Biochemist: Greasy side chains gain from being buried, while charged ones resist losing their water. How does a small protein grip a site that mixes the two? Our target is a response regulatory domain-containing protein from Hyphomicrobiales.

Target sequence: MARLIEEKCAGTDEVGAVGNVLIIEDEAIIAEDLACIVEQLGLRVSGVAKTYEEAIALSKRAPLSLILSDVRIADGGSGIRAVEAIREEQDVAVVFITGCTYLVPASFRESALVVSKPYKEAAVKVAIEQAVSRHCDCPKLFRCACPSPQPPL

Starting minibinder: SRRAALREARRRLQDPAEFYEFLRLLQEYVDRGLDEAVEAALEERLRRYPTERMRSIARFVRARMRALRAQ

Structural biologist: It has to cover the former and find partners for the latter. All structures and binding effects here are inferred by computation, not observed. Each trial is compared with the parent sequence, the best design so far.

Biochemist: Start with Y20E, in the binder's second helix. What does Tyr20 touch?

Structural biologist: The starting design has no reliable placement on the target, so its contacts are unknown. The variant ranks lower and is just as hard to place. Trading an aromatic ring for a charge may remove useful nonpolar surface.

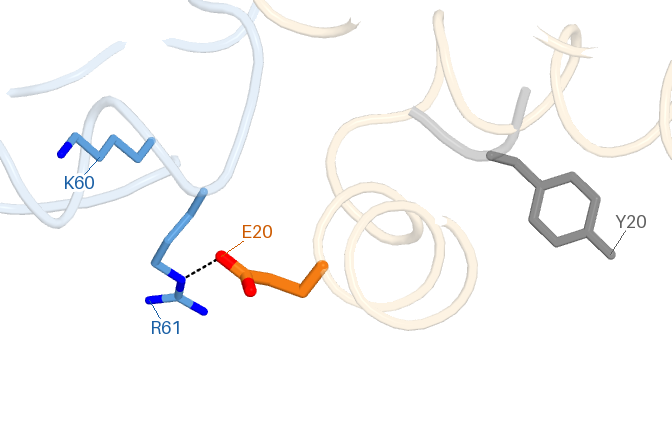
Y20E near target Lys60 and Arg61, with the old binder laid onto the new pose; old side chains are gray, new ones orange and target residues blue. Only one of the repeated predictions is pictured each time, with dashes for its possible hydrogen bonds; only those that persist from model to model count as bonds in the text.

Biochemist: What about L6V, in the first helix?

Structural biologist: Leu6 has no assignable partner, and shortening it leaves the ranking about level. The binding mode stays uncertain.

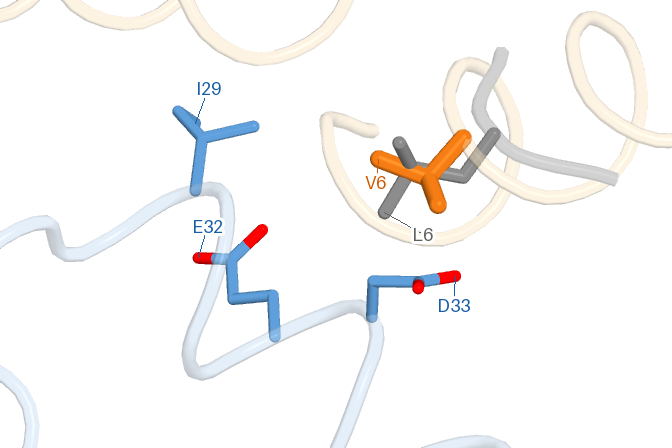
L6V with target Ile29, Glu32 and Asp33.

Biochemist: And Q27I, in the second helix?

Structural biologist: The surroundings of binder Gln27 are unresolved too. Isoleucine comes out behind in the prediction, with no clear docking. Losing the amide's ability to hydrogen-bond might matter.

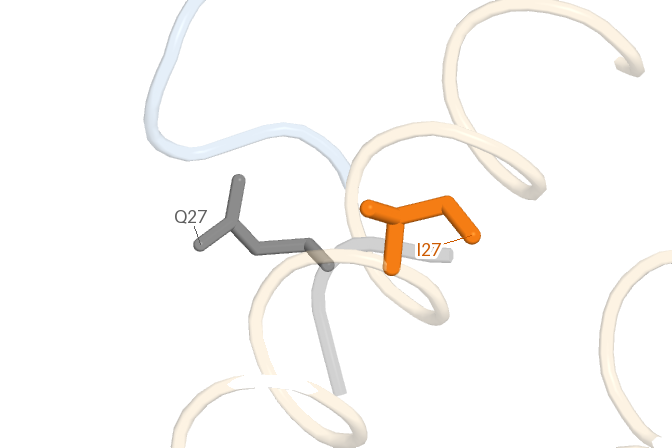
Q27I, with the old binder laid onto the new pose and no target residue close enough to draw.

Biochemist: R24W puts a large ring on that helix.

Structural biologist: It replaces an arginine whose partners are still unknown, and is predicted to weaken binding. Without a dependable complex, I cannot separate added bulk from lost charge.

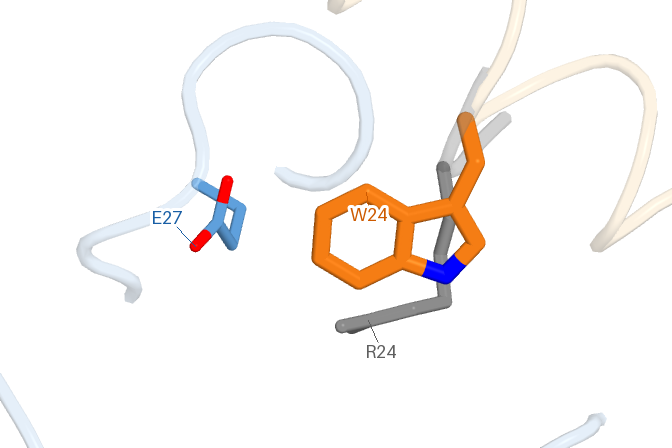
R24W with target Glu27.

Biochemist: What does A17M do in the loop before that helix?

Structural biologist: Ala17 has no established contact. Methionine ranks about the same, and the placement remains unsettled, so the extra length brings no evident benefit.

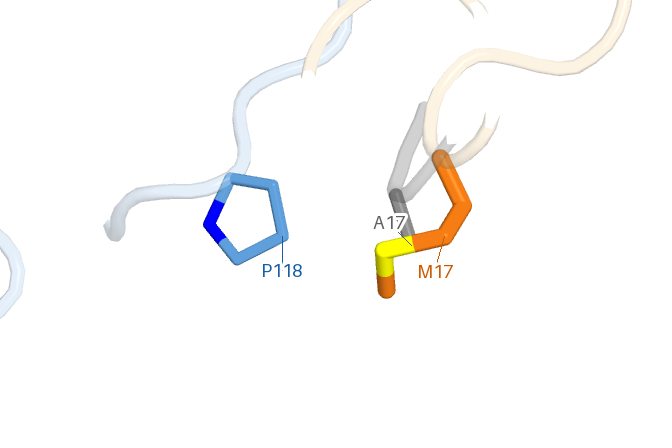
A17M with target Pro118.

Biochemist: Back at Arg24, how does R24H fare?

Structural biologist: From the same uncertain starting point, the prediction is essentially unchanged, and no trustworthy arrangement emerges. Histidine is mostly neutral, so tryptophan's penalty may owe more to size than to lost charge.

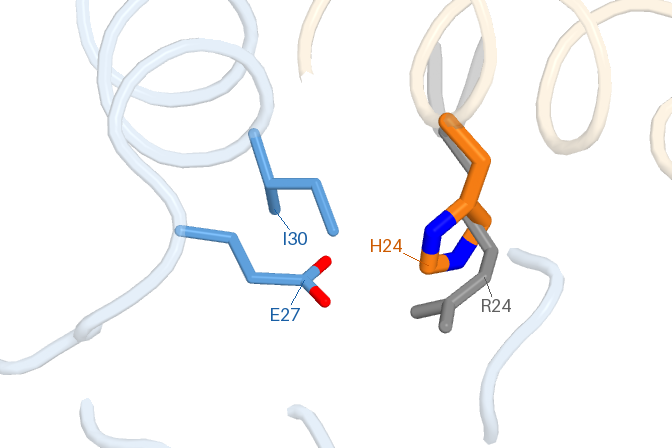
R24H with target Glu27 and Ile30.

Biochemist: L26D introduces an acid into the second helix.

Structural biologist: I cannot say what Leu26 touches yet. The variant ranks lower and remains unplaced. Aspartate is poor at forming helices and costly to bury, so the binder's own fold could suffer.

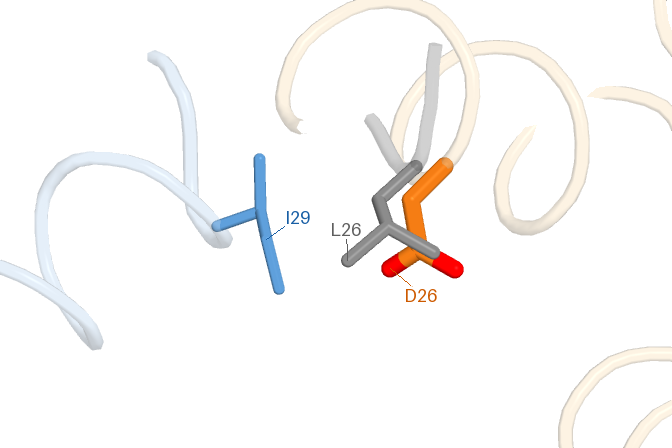
L26D with target Ile29.

Biochemist: And A17S, back in the loop?

Structural biologist: This adds a hydroxyl to the alanine, whose neighbours are undetermined. It ranks higher, and A17S enters the parent sequence. The complex can now be interpreted, but Ser17 makes no consistent target contact. A small polar residue may suit the loop's shape, though the contacts do not explain the gain.

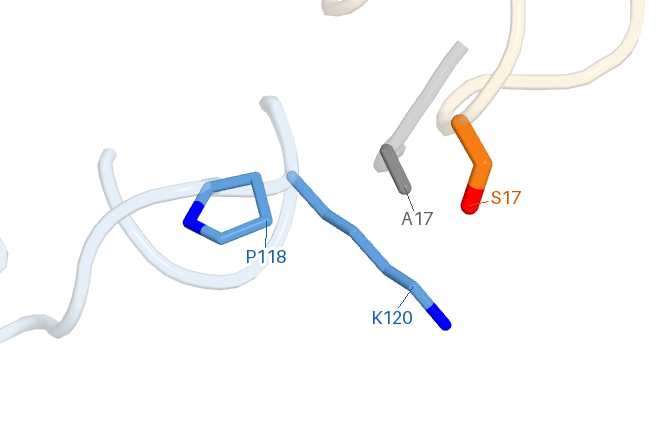
A17S with target Pro118 and Lys120.

Biochemist: What about L23D, in the second helix?

Structural biologist: Binder Leu23 rests against target Ile29, Ile30 and Asp33. Aspartate is predicted to weaken binding greatly, and the defined placement disappears. It probably leaves the isoleucines poorly covered while bringing negative charge close to Asp33.

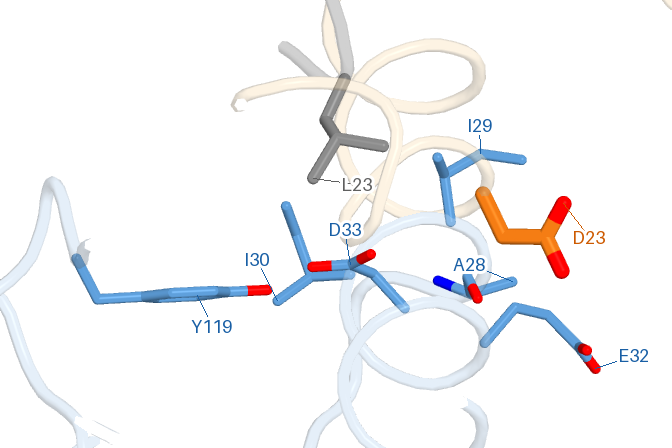
L23D, with the variant laid onto the earlier design's pose, showing target Ala28, Ile29, Ile30, Glu32, Asp33 and Tyr119.

Biochemist: D31N neutralizes an acid farther along the helix.

Structural biologist: Binder Asp31 lies near a like charge, target Glu27. Asparagine comes out behind in the prediction, and the docking becomes uncertain. Relieving repulsion would be expected to help, so that contact does not account for the result.

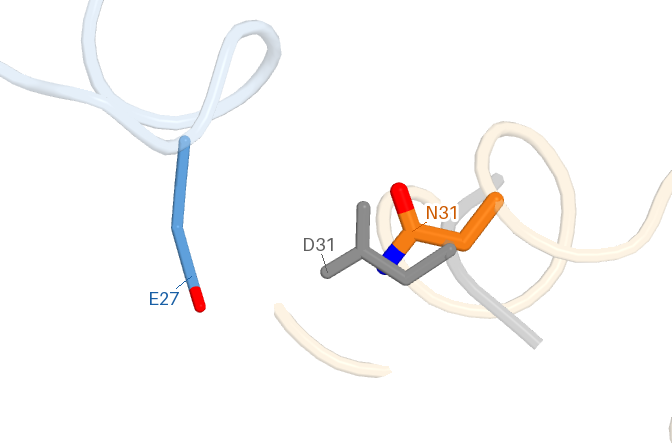
D31N with target Glu27.

Biochemist: How about R24Y?

Structural biologist: In the current parent sequence, binder Arg24 forms a salt bridge with target Glu27. Tyrosine ranks far lower, with no reliable complex remaining. Losing the bridge plausibly contributes, as may the bulky ring. Histidine was tolerated, but in a design that had no settled placement to lose.

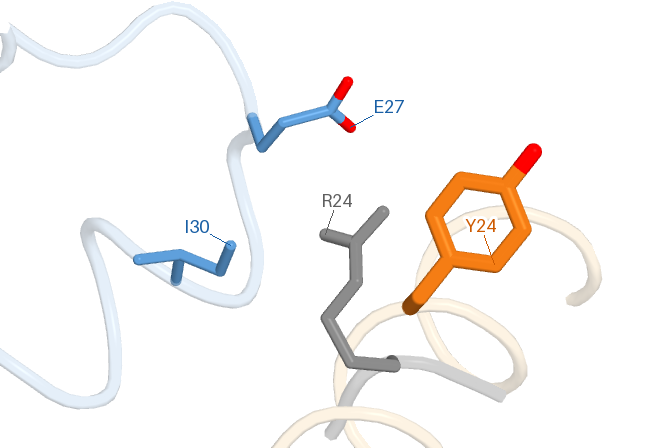
R24Y with target Glu27 and Ile30.

Biochemist: What happens with Q14M, in the first helix?

Structural biologist: Gln14 has no lasting contact with the target. Methionine is predicted to strengthen binding greatly, and Q14M joins A17S in the parent sequence. Met14 has no lasting contact either, but the binder shifts. Its Arg3 gives up a salt bridge to target Glu32 and contacts with Ala35 and Cys36. Its Arg53 now lies against target Glu121 and forms salt bridges with both that residue and Asp33. The benefit seems indirect, perhaps through a change in how the binder's helices sit together.

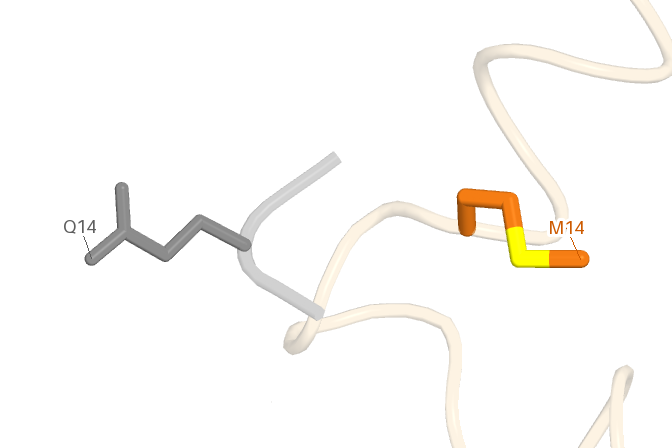
Q14M, with the old binder laid onto the new pose and no target residue close enough to draw.

Biochemist: S17W returns to the loop.

Structural biologist: Binder Ser17 now has a backbone hydrogen bond with target Lys120. Tryptophan comes out far behind in the prediction. The ring meets target Pro118 and binder Pro16 reaches Lys120, but the hydrogen bond goes, as does the contact of binder Arg64 with target Ala28. Since flexible methionine was tolerated earlier, a large rigid ring may be what disturbs this loop.

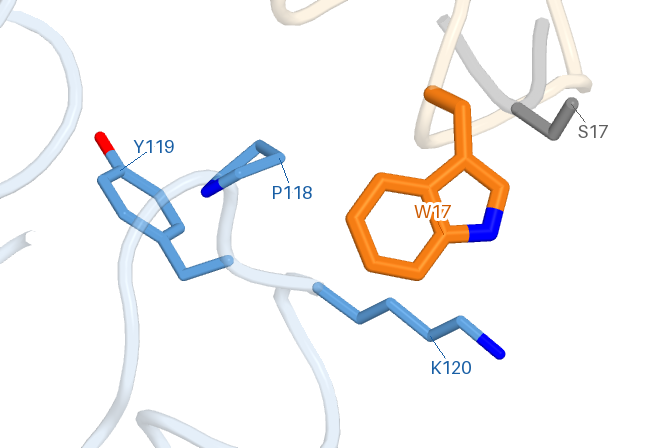
S17W with target Pro118, Tyr119 and Lys120.

Biochemist: And its neighbour, with E18N?

Structural biologist: Binder Glu18 has no regular partner on the target. The variant ranks higher, so E18N is carried forward with A17S and Q14M. Asn18 only grazes target Pro118, which hardly explains the gain. Shedding a negative charge near an acidic site might help, or asparagine may suit the loop. Binder Arg64 leaves target Ala28 here too, so that contact appears dispensable.

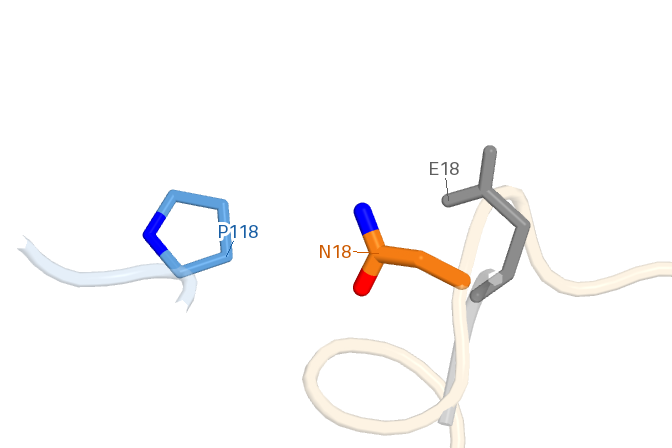
E18N with target Pro118.

Biochemist: L26F keeps that position nonpolar but enlarges it.

Structural biologist: Binder Leu26 just brushes target Ile29. Phenylalanine is predicted to weaken binding sharply. The ring makes no more of that contact than leucine did. Meanwhile binder Ile57 gains contact with Ile29, binder Val61 loses it, and binder Arg64 moves away from target Lys50. Taken with L26D, this suggests that leucine's size and nonpolar character support the arrangement of the binder's helices.

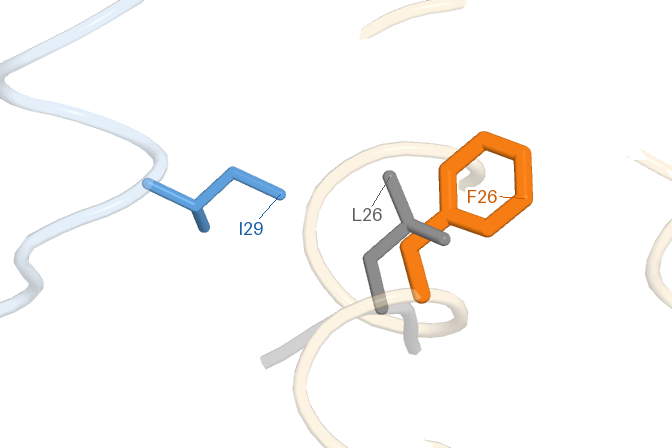
L26F with target Ile29.

Biochemist: What about F60R, in the fourth helix?

Structural biologist: Binder Phe60 covers target Ala28, Ile29 and Glu32. Arginine ranks lower. It stays against Glu32 and forms salt bridges with that residue and target Glu39. Binder Gln27 gains a hydrogen bond to the backbone of target Ala28, which binder Arg64 touches again. However, position 60 no longer covers Ala28 or Ile29, and binder Ser56 loses its hydrogen bond to Glu32. Salt bridges must compete with water, and these probably fail to repay the lost nonpolar packing.

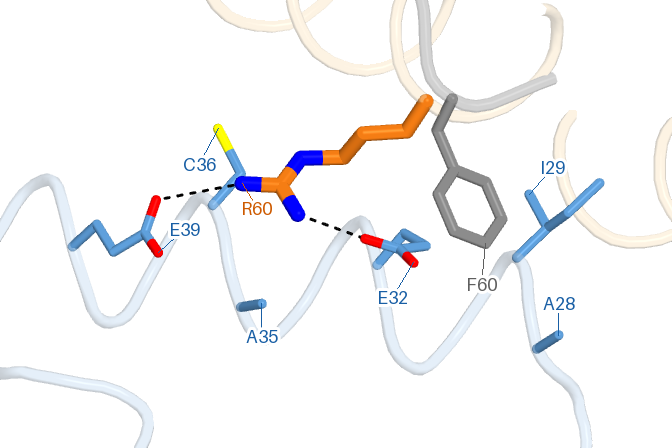
F60R with target Ala28, Ile29, Glu32, Ala35, Cys36 and Glu39.

Biochemist: And L23N, polar but uncharged?

Structural biologist: Binder Leu23 still nestles against target Ile29, Ile30 and Asp33. Asparagine falls far behind in the prediction, and the binder can no longer be placed with confidence. Charge repulsion alone therefore seems insufficient to explain L23D. Both mutations put a polar group, on a weaker helix former, where leucine supplied a greasy surface.

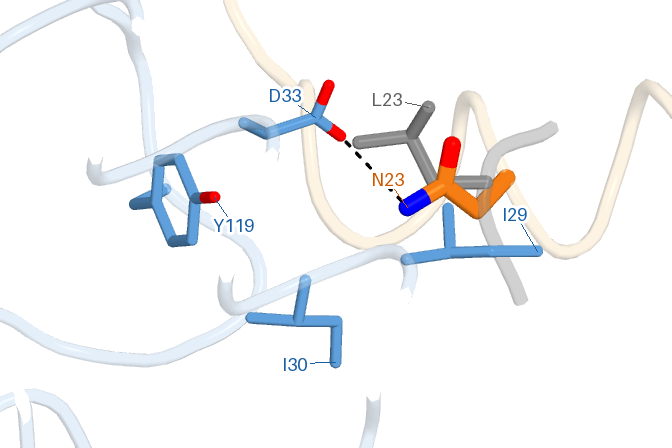
L23N with target Ile29, Ile30, Asp33 and Tyr119.

Biochemist: Which design is the best overall?

Structural biologist: The one carrying Q14M, A17S and E18N. It ranks far higher than the start and has a confidently predicted interface, although none of the mutated residues is among its main contacts.

Final sequence: SRRAALREARRRLMDPSNFYEFLRLLQEYVDRGLDEAVEAALEERLRRYPTERMRSIARFVRARMRALRAQ

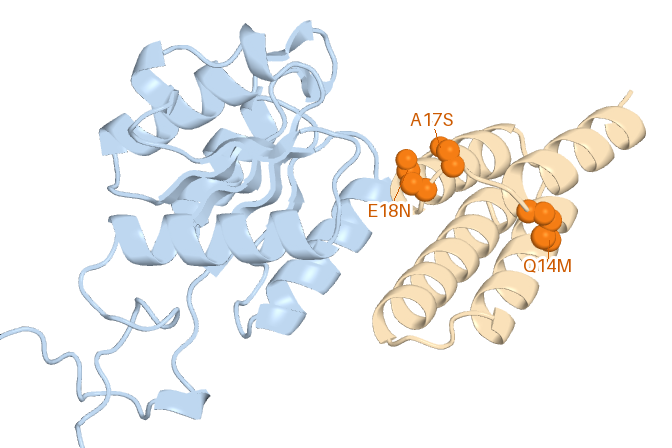
The whole final complex, with the target pale blue, the binder pale orange and side chains that differ from the start as orange spheres.

Biochemist: So what does this target want from a binder?

Structural biologist: The predictions favor nonpolar cover for target Ile29 and Ile30, supplied by the binder's second and fourth helices. Leu23 spans both isoleucines and has the strongest support from the trials. Phe60 covers Ala28 and Ile29, Val61 adds to the cover on Ile29, and aromatic Tyr20 lies against Ile30, Lys117, Pro118 and Tyr119. Binder Gln27 hydrogen-bonds to the Ile29 backbone, which may be why its amide is preferred to isoleucine.

Around that patch, the modelled interface gives the target's acids partners. Binder Arg53 pairs with Asp33 and Glu121, Ser56 hydrogen-bonds to Glu32, and Ile57 rests against Glu32 and Asp33. Those positions and Val61 were never mutated, so their preferences are less certain. Binder Arg64 remains near a like charge, target Lys50, also untested.

Away from the main contacts, the predictions favor methionine at binder position 14, serine at 17, asparagine at 18, leucine at 26 and aspartate at 31. They argue against polar replacements for Leu23, acids at 20 or 26, bulky rings at 17, 24 or 26, and trading the nonpolar cover of Phe60 for salt bridges.